# Editing a helical minibinder against an archaeal transcriptional regulator

The target is a transcriptional regulator from Candidatus Bathyarchaeota, or possibly one domain of it. Its site centres on a long helix whose hydrophobic face is bordered by charged and polar side chains.

Target sequence: MVRRSVLDAVNHELRLIRYRLDDIEKTLNIFTPKPVAVQDTALLQLPDHLRCSYLMVASKGECDAVAVSNQTGRCRAIESNYLNQLSRMGWLLKRREGRRVLFRLAPH

The binder has 77 residues and meets this site with two helices.

Starting design: SETDEIIRKIEALRRRAKRLRRQGRRLRRIRANSGGEAAVIDHQLRKLEMYLATLRALYRLMRAIKGEEEAEEAANQ

In silico complex, binder last:
Amino acid sequence: MVRRSVLDAVNHELRLIRYRLDDIEKTLNIFTPKPVAVQDTALLQLPDHLRCSYLMVASKGECDAVAVSNQTGRCRAIESNYLNQLSRMGWLLKRREGRRVLFRLAPH
Amino acid sequence: SETDEIIRKIEALRRRAKRLRRQGRRLRRIRANSGGEAAVIDHQLRKLEMYLATLRALYRLMRAIKGEEEAEEAANQ
């Protein structure tokens, strides 16, 4: 039989390795592009007004121009224009739901 | 069993390390100014993979010794 003290020692080492992997993953997530983070340097190249609208969609999830307008304080028509522009640029996908147009982050 | 649990944990950690290495290699290709940091992380992950393989080998050896002890005990009865 494998001794209990050996099992405990191995489990201890595995916990230390798990903690190390947690730290490495956290560091990688800071530097590694996620769907939003892949766009970090490209986001800095967007005009400020478009970046603002994009980040609202990223924060809220799939939403319409009214929802973005409520958060930014800019009128709905302006936000609709920005969201359509972001869609044409490939940053967002849009779909129609009845009479509403919804925007979500484009996949990578 | 508890012993199967240990092997499962080791294998899960090895798979996680491999996934993180793929993530880091992607980072090096995408962000040149992060390349040095990604290379350090890749080296650390490679060392962790090697250590996990060593732990697995040692644990399997201890299991094999236990199996030999049990077989000798059975044969002497």

All structures and outcomes here are computed from predicted interfaces rather than measured. Each trial edits the current lead, initially the starting design. Edited residues belong to the binder, and the partners they touch belong to the target.

## Trial 1: Met62 to Pro, Glu69 to Tyr

In helix 2, Met62 rests against target Val6, while Glu69 has no stable partner. The variant is expected to be a weaker binder. Neither new residue holds a contact, and binder Leu48 and Lys66 each lose one. Proline probably disturbs the helix, although its effect is not isolated.

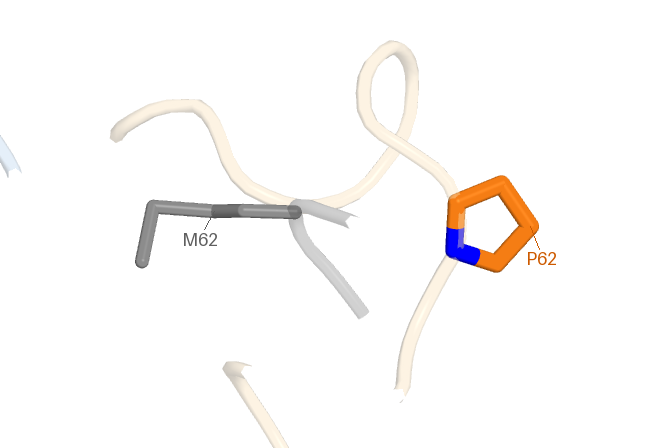
Met62 to Pro, with the old side chain gray and the new orange; target residues, blue in other close-ups, are too distant to draw. In every panel, a dashed line is a polar contact in that particular model; the text counts only contacts that most of the models share.

## Trial 2: Leu27 to Trp, Tyr51 to Lys

Leu27 in helix 1 touches target Phe31; Tyr51 in helix 2 meets Ile17 and hydrogen-bonds to Glu13. A weaker binder is expected. Trp27 adds Leu28, and Lys51 keeps Ile17 while forming a salt bridge with Glu13, but binder Ile6 loses Val10. These contacts do not clearly explain the decline.

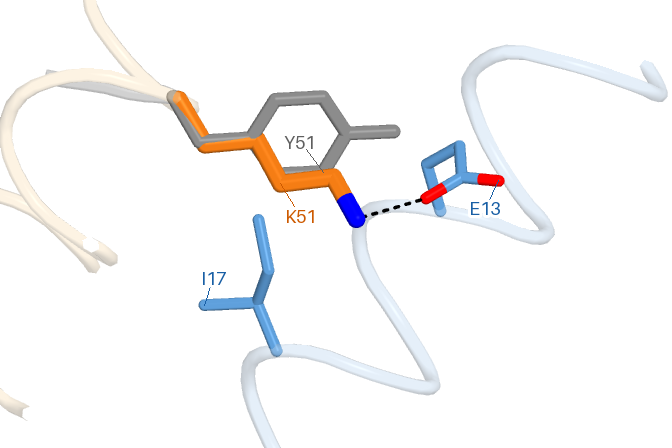
Tyr51 to Lys, with target Glu13 and Ile17.

## Trial 3: Leu20 to Lys, Leu52 to Phe

Leu20 lies against target Leu21, Glu25 and Leu28, and Leu52 against Ile17. Predicted binding is about unchanged, and the current lead stays. The binder adopts a different pose, with Lys20 only grazing the target and Phe52 disengaged, so the tie need not mean these side chains are interchangeable.

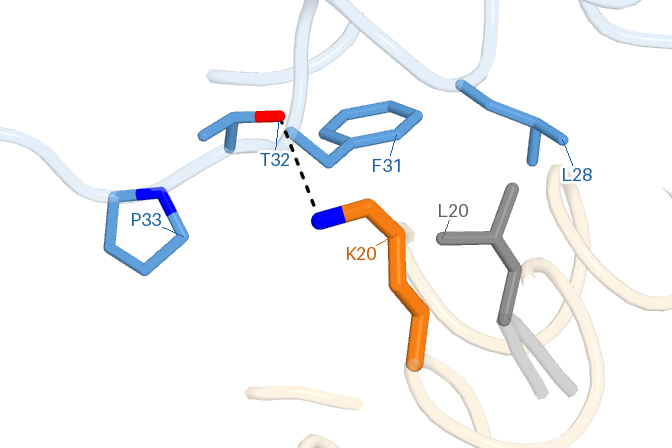
Leu20 to Lys, with target Leu28, Phe31, Thr32 and Pro33.

## Trial 4: Arg16 to Val, Ile41 to Arg

Arg16 touches target Leu21 and forms salt bridges with Asp22 and Glu25; Ile41 meets Thr27 and Leu28. This pair is expected to give a weaker binder. In a different pose, Val16 contacts Leu14 and Arg18, while Arg41 brushes Phe31. Lost charge pairing and lost hydrophobic packing may both contribute.

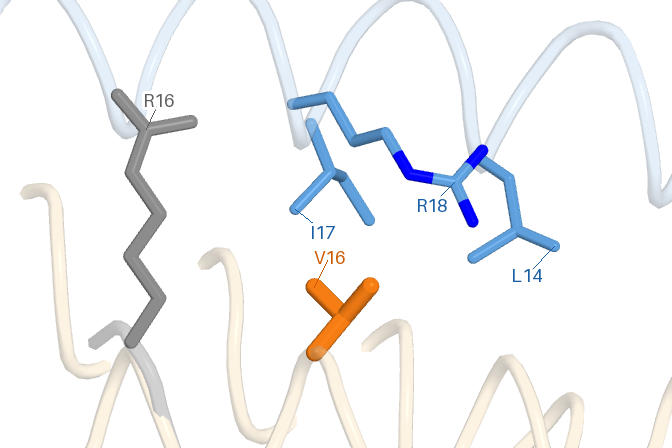
Arg16 to Val, with target Leu14, Ile17 and Arg18.

## Trial 5: Ile30 to Leu, Glu37 to Phe

Ile30 scarcely reaches target Pro33, and Glu37, early in helix 2, touches Phe31. The variant is expected to be a stronger binder and becomes the current lead. Leu30 settles against Pro33, Phe37 contacts Thr27 and Phe31, and binder Ile41 gains Ile24. Broader nonpolar contact is a plausible reason.

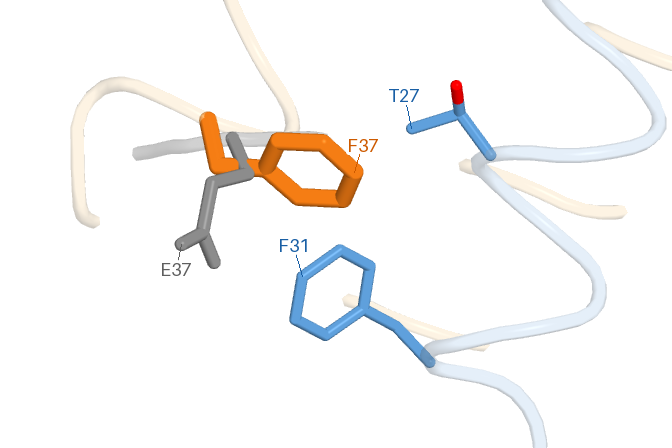
Glu37 to Phe, with target Thr27 and Phe31.

## Trial 6: Arg16 to Gly, Leu30 to Ser

Arg16 pairs with target Asp22 and Glu25, while Leu30 covers Pro33. The expected result is a weaker binder. Neither small replacement keeps a partner, although binder Arg19 pairs with Glu25. The lost contacts probably matter, and glycine may also loosen helix 1.

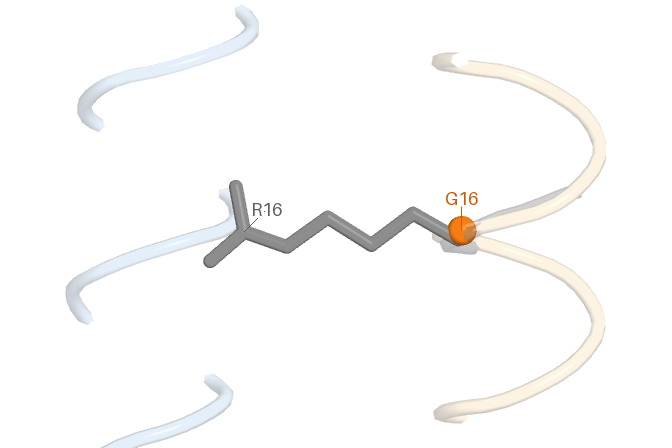
Arg16 to Gly, with no target residue near enough to draw.

## Trial 7: Gln23 to Ile, Leu30 to Met

Gln23 touches target Leu28 and hydrogen-bonds to Asn29; Leu30 sits on Pro33. This design is expected to be a weaker binder. Ile23 only skims Leu28 and Thr32, and Met30 loses Pro33. Isoleucine has no side-chain hydrogen-bonding group, which may account for part of the cost.

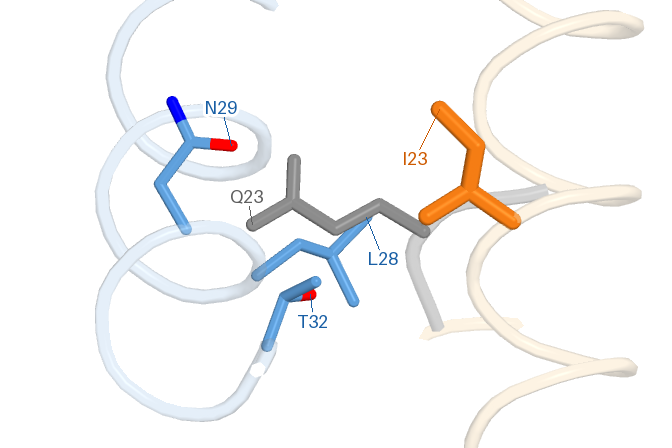
Gln23 to Ile, with target Leu28, Asn29 and Thr32.

## Trial 8: Glu5 to Arg, Arg29 to Gln

Both positions lie in helix 1, without lasting target contacts. A stronger binder is expected, and both edits are carried forward. Neither new residue engages the target, but the pose shifts: binder Ala17 gains Leu21, Leu27 gains Leu28, and Phe37 gains Arg51, while some other packing is lost. The benefit appears indirect, and its cause is unclear.

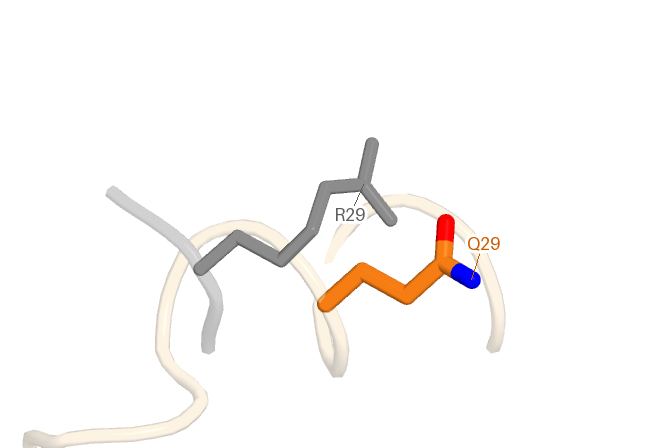
Arg29 to Gln, with no target residue within drawing range.

## Trial 9: Lys9 to Leu, Glu69 to Gln

Lys9 hydrogen-bonds to target Asn11, and Glu69 grazes Arg3. The edits are expected to make a weaker binder. Leu9 rests on Leu14, and Gln69 brushes Val2. Losing the Asn11 bond may outweigh new bonds from binder Gln44 and Lys47 to Gln71.

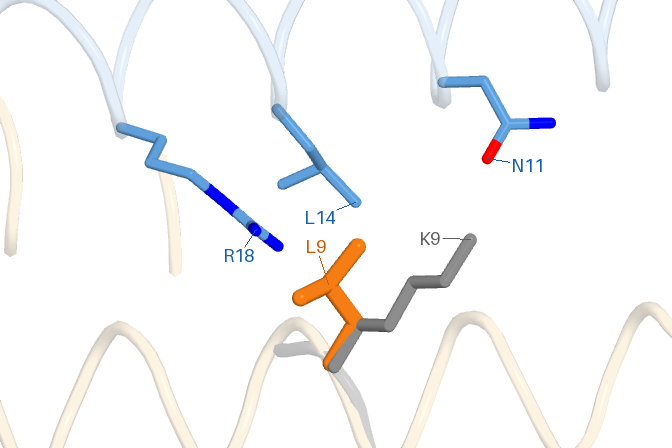
Lys9 to Leu, with target Asn11, Leu14 and Arg18.

## Trial 10: Gln23 to Ile, Arg31 to Pro, Lys47 to Glu, Leu61 to Asp

Gln23 bonds to target Asn29, and Arg31 to the Phe31 backbone. Lys47 meets Ile24, while Leu61 skims Val6 and Val10. The variant is expected to be a weaker binder. In a shifted pose, only Ile23 among the four keeps a partner, Leu28. Lost hydrogen bonds and a proline within a helix are both plausible costs.

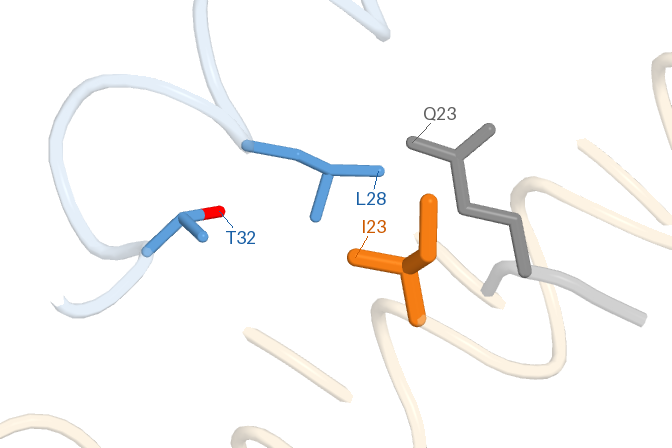
Gln23 to Ile, with target Leu28 and Thr32.

## Trial 11: Gln44 to Glu, Leu55 to Phe

In helix 2, Gln44 touches target Thr27 and Leu28 and bonds to the Gln71 backbone; Leu55 contacts Ile17. A far weaker binder is expected. The pose shifts, with Glu44 meeting Ile24 and pairing with Arg20, and Phe55 reaching Val10, Glu13 and Leu14. Glutamate cannot donate a hydrogen bond as glutamine does, and the bulkier ring may help displace the helix.

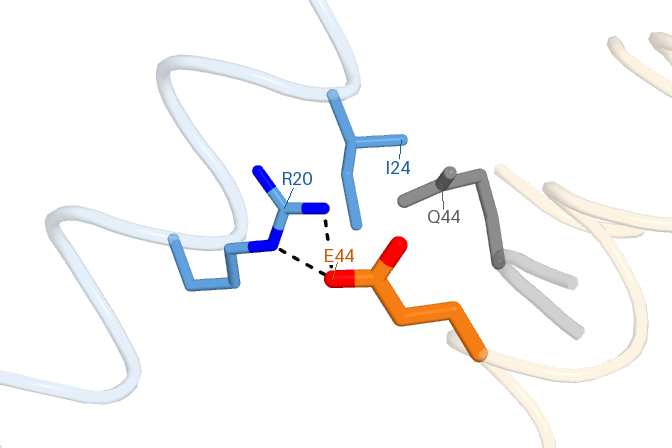
Gln44 to Glu, with target Arg20 and Ile24.

## Trial 12: Thr3 to Pro, Arg31 to Ala, His43 to Asn, Gln44 to Ala

Thr3 has no regular partner, and His43 lies against target Thr72 and Gly73. Arg31 and Gln44 bond to the backbones of Phe31 and Gln71, respectively. Together the edits are expected to yield a weaker binder. Ala44 faintly touches Ile24 and Leu28, and the others hold no contact, suggesting that the shortened side chains cannot span the gap.

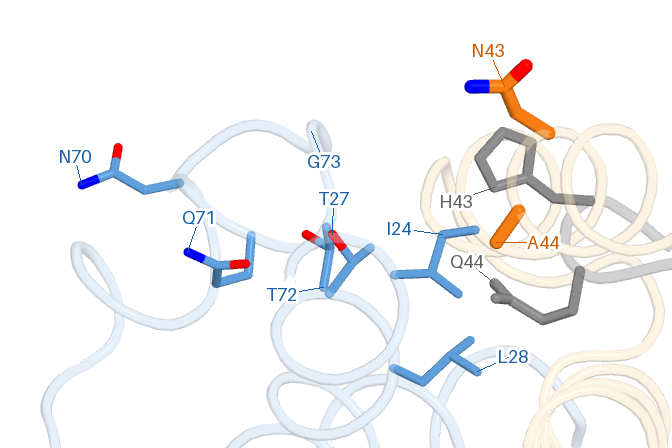
Gln44 to Ala and His43 to Asn, with target residues including Thr27, Leu28, Gln71 and Thr72.

## Trial 13: Arg16 to Lys, Leu27 to Ile, Val40 to Ala, Glu72 to Met

Arg16 pairs with target Asp22 and Glu25, and Glu72 with Arg3. Leu27 touches Leu28 and Phe31, while Val40 meets Phe31 and Thr72. The design is expected to be a weaker binder. Lys16 and Ile27 keep those partners in a shifted pose, but Ala40 and Met72 lose theirs, which may explain the decline.

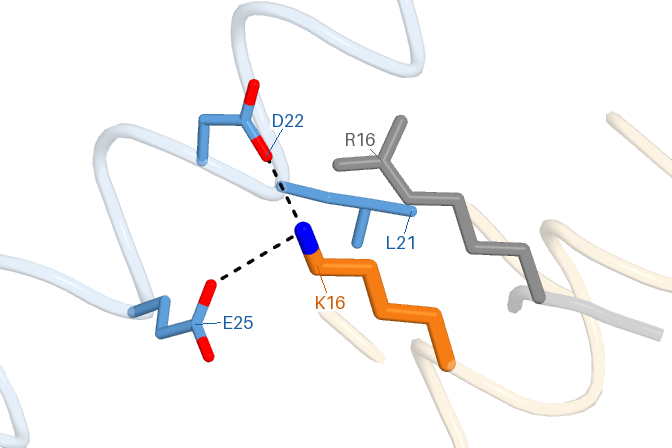
Arg16 to Lys, with target Leu21, Asp22 and Glu25.

## Trial 14: Gly36 to Glu, Phe37 to Gln, Lys47 to Asn, Leu58 to Val

Gly36 grazes target Asp48 and Cys52, and Phe37 nestles among target Phe31, Asp48, Arg51, Cys52 and Leu55. Lys47 touches Ile24; Leu58 meets Val10 and Glu13. This variant is expected to be a far weaker binder. Its placement is too uncertain to assign contacts. Repulsion between Glu36 and target Asp48, or reduced packing along helix 2, is only a possible cause.

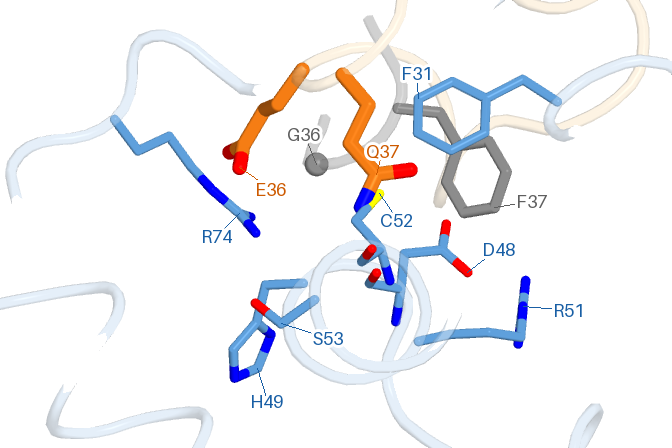
Phe37 to Gln and Gly36 to Glu, overlaid on the earlier pose, with target residues including Phe31, Asp48, Arg51 and Cys52.

## Trial 15: Lys9 to Tyr, Glu68 to Leu

Lys9 bonds to target Asn11, while Glu68 just reaches Arg3. The expectation is a weaker binder. Tyr9 lies on Leu14, and Leu68 has no stable contact. Like leucine in trial 9, tyrosine trades a hydrogen bond for packing, apparently a poor exchange here.

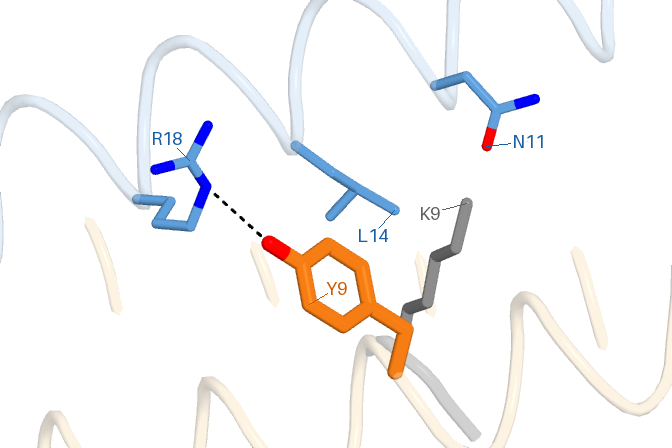
Lys9 to Tyr, with target Asn11, Leu14 and Arg18.

## Trial 16: Gln23 to Arg, Phe37 to Glu

Gln23 engages target Leu28 and Asn29, and Phe37 occupies the patch around Phe31 and Cys52. The pair is expected to produce a weaker binder. As the pose shifts, Arg23 keeps both partners and adds Glu25 and Thr32, but Glu37 retains only Phe31. Lost ring packing may go uncompensated in this combination.

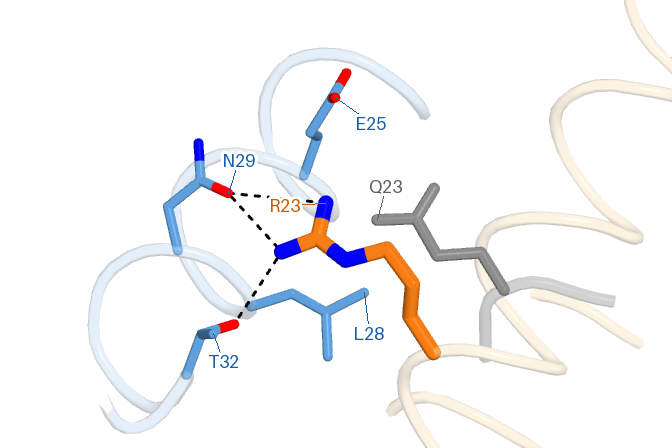
Gln23 to Arg, with target Glu25, Leu28, Asn29 and Thr32.

## Trial 17: Arg16 to Tyr, Phe37 to Glu, Tyr51 to Glu, Tyr59 to His

Arg16 pairs with target Asp22 and Glu25, and Phe37 fills the patch beside Phe31. Tyr51 touches Ile17, Arg20 and Ile24, while Tyr59 now lacks a partner. The variant is expected to be a stronger binder and becomes the current lead.

Tyr16 lies against target Arg18, Leu21 and Glu25 while hydrogen-bonding to both acids. Glu51 contacts Ile17 and Leu21 and forms a salt bridge with Arg20; His59 stays unengaged. Glu37 keeps Phe31 and sits near the like-charged Asp48, to which both it and binder Gly36 make backbone hydrogen bonds. These gains may offset the loss of the Phe37 ring, but no single edit can be credited.

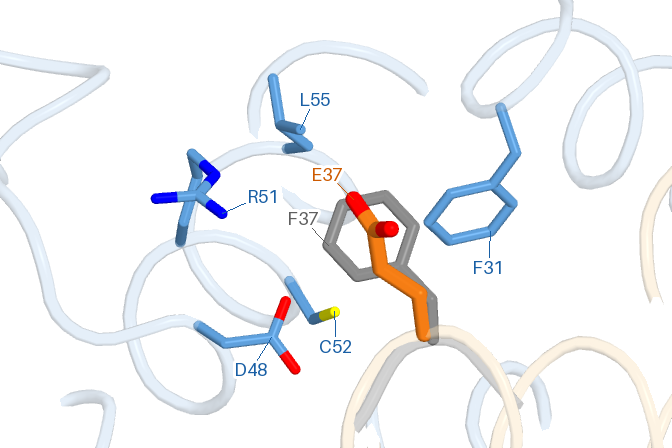
Phe37 to Glu, with target Phe31, Asp48, Arg51, Cys52 and Leu55.

## The final design and the target's preferences

The best design comes from trial 17 and is expected to be a far stronger binder than the start. It carries Glu5 to Arg, Arg16 to Tyr, Arg29 to Gln, Ile30 to Leu, Tyr51 to Glu and Tyr59 to His, with position 37 back at glutamate.

Final design: SETDRIIRKIEALRRYAKRLRRQGRRLRQLRANSGGEAAVIDHQLRKLEMELATLRALHRLMRAIKGEEEAEEAANQ

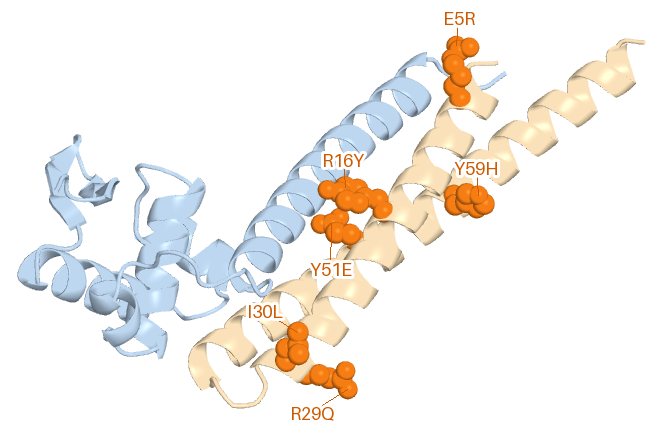
The final complex, with the target pale blue, the binder pale orange and side chains that differ from the start as orange spheres.

The predictions favor a hydrophobic seam along the target helix, carried by binder Ile6, Ile10, Leu13, Leu20 and Leu27 on one side and Leu48, Leu55, Leu58 and Met62 on the other. Binder Leu30 extends it to target Pro33, and Val40 and Ile41 cover target Phe31.

Around that seam, they favor hydrogen-bond donors at binder positions 9, 23, 31 and 44, facing target Asn11, Asn29 and the Phe31 and Gln71 backbones. Position 16 suits a large residue that both packs and bonds to target Asp22 and Glu25, while position 51 accommodates an acid beside target Arg20. Position 37 accepts phenylalanine or glutamate, depending on the accompanying edits.

Because every trial combines edits, these preferences remain inferences. The predictions generally disfavor prolines in the helices, small residues in place of interface side chains, and greasier replacements that sacrifice the bordering hydrogen bonds.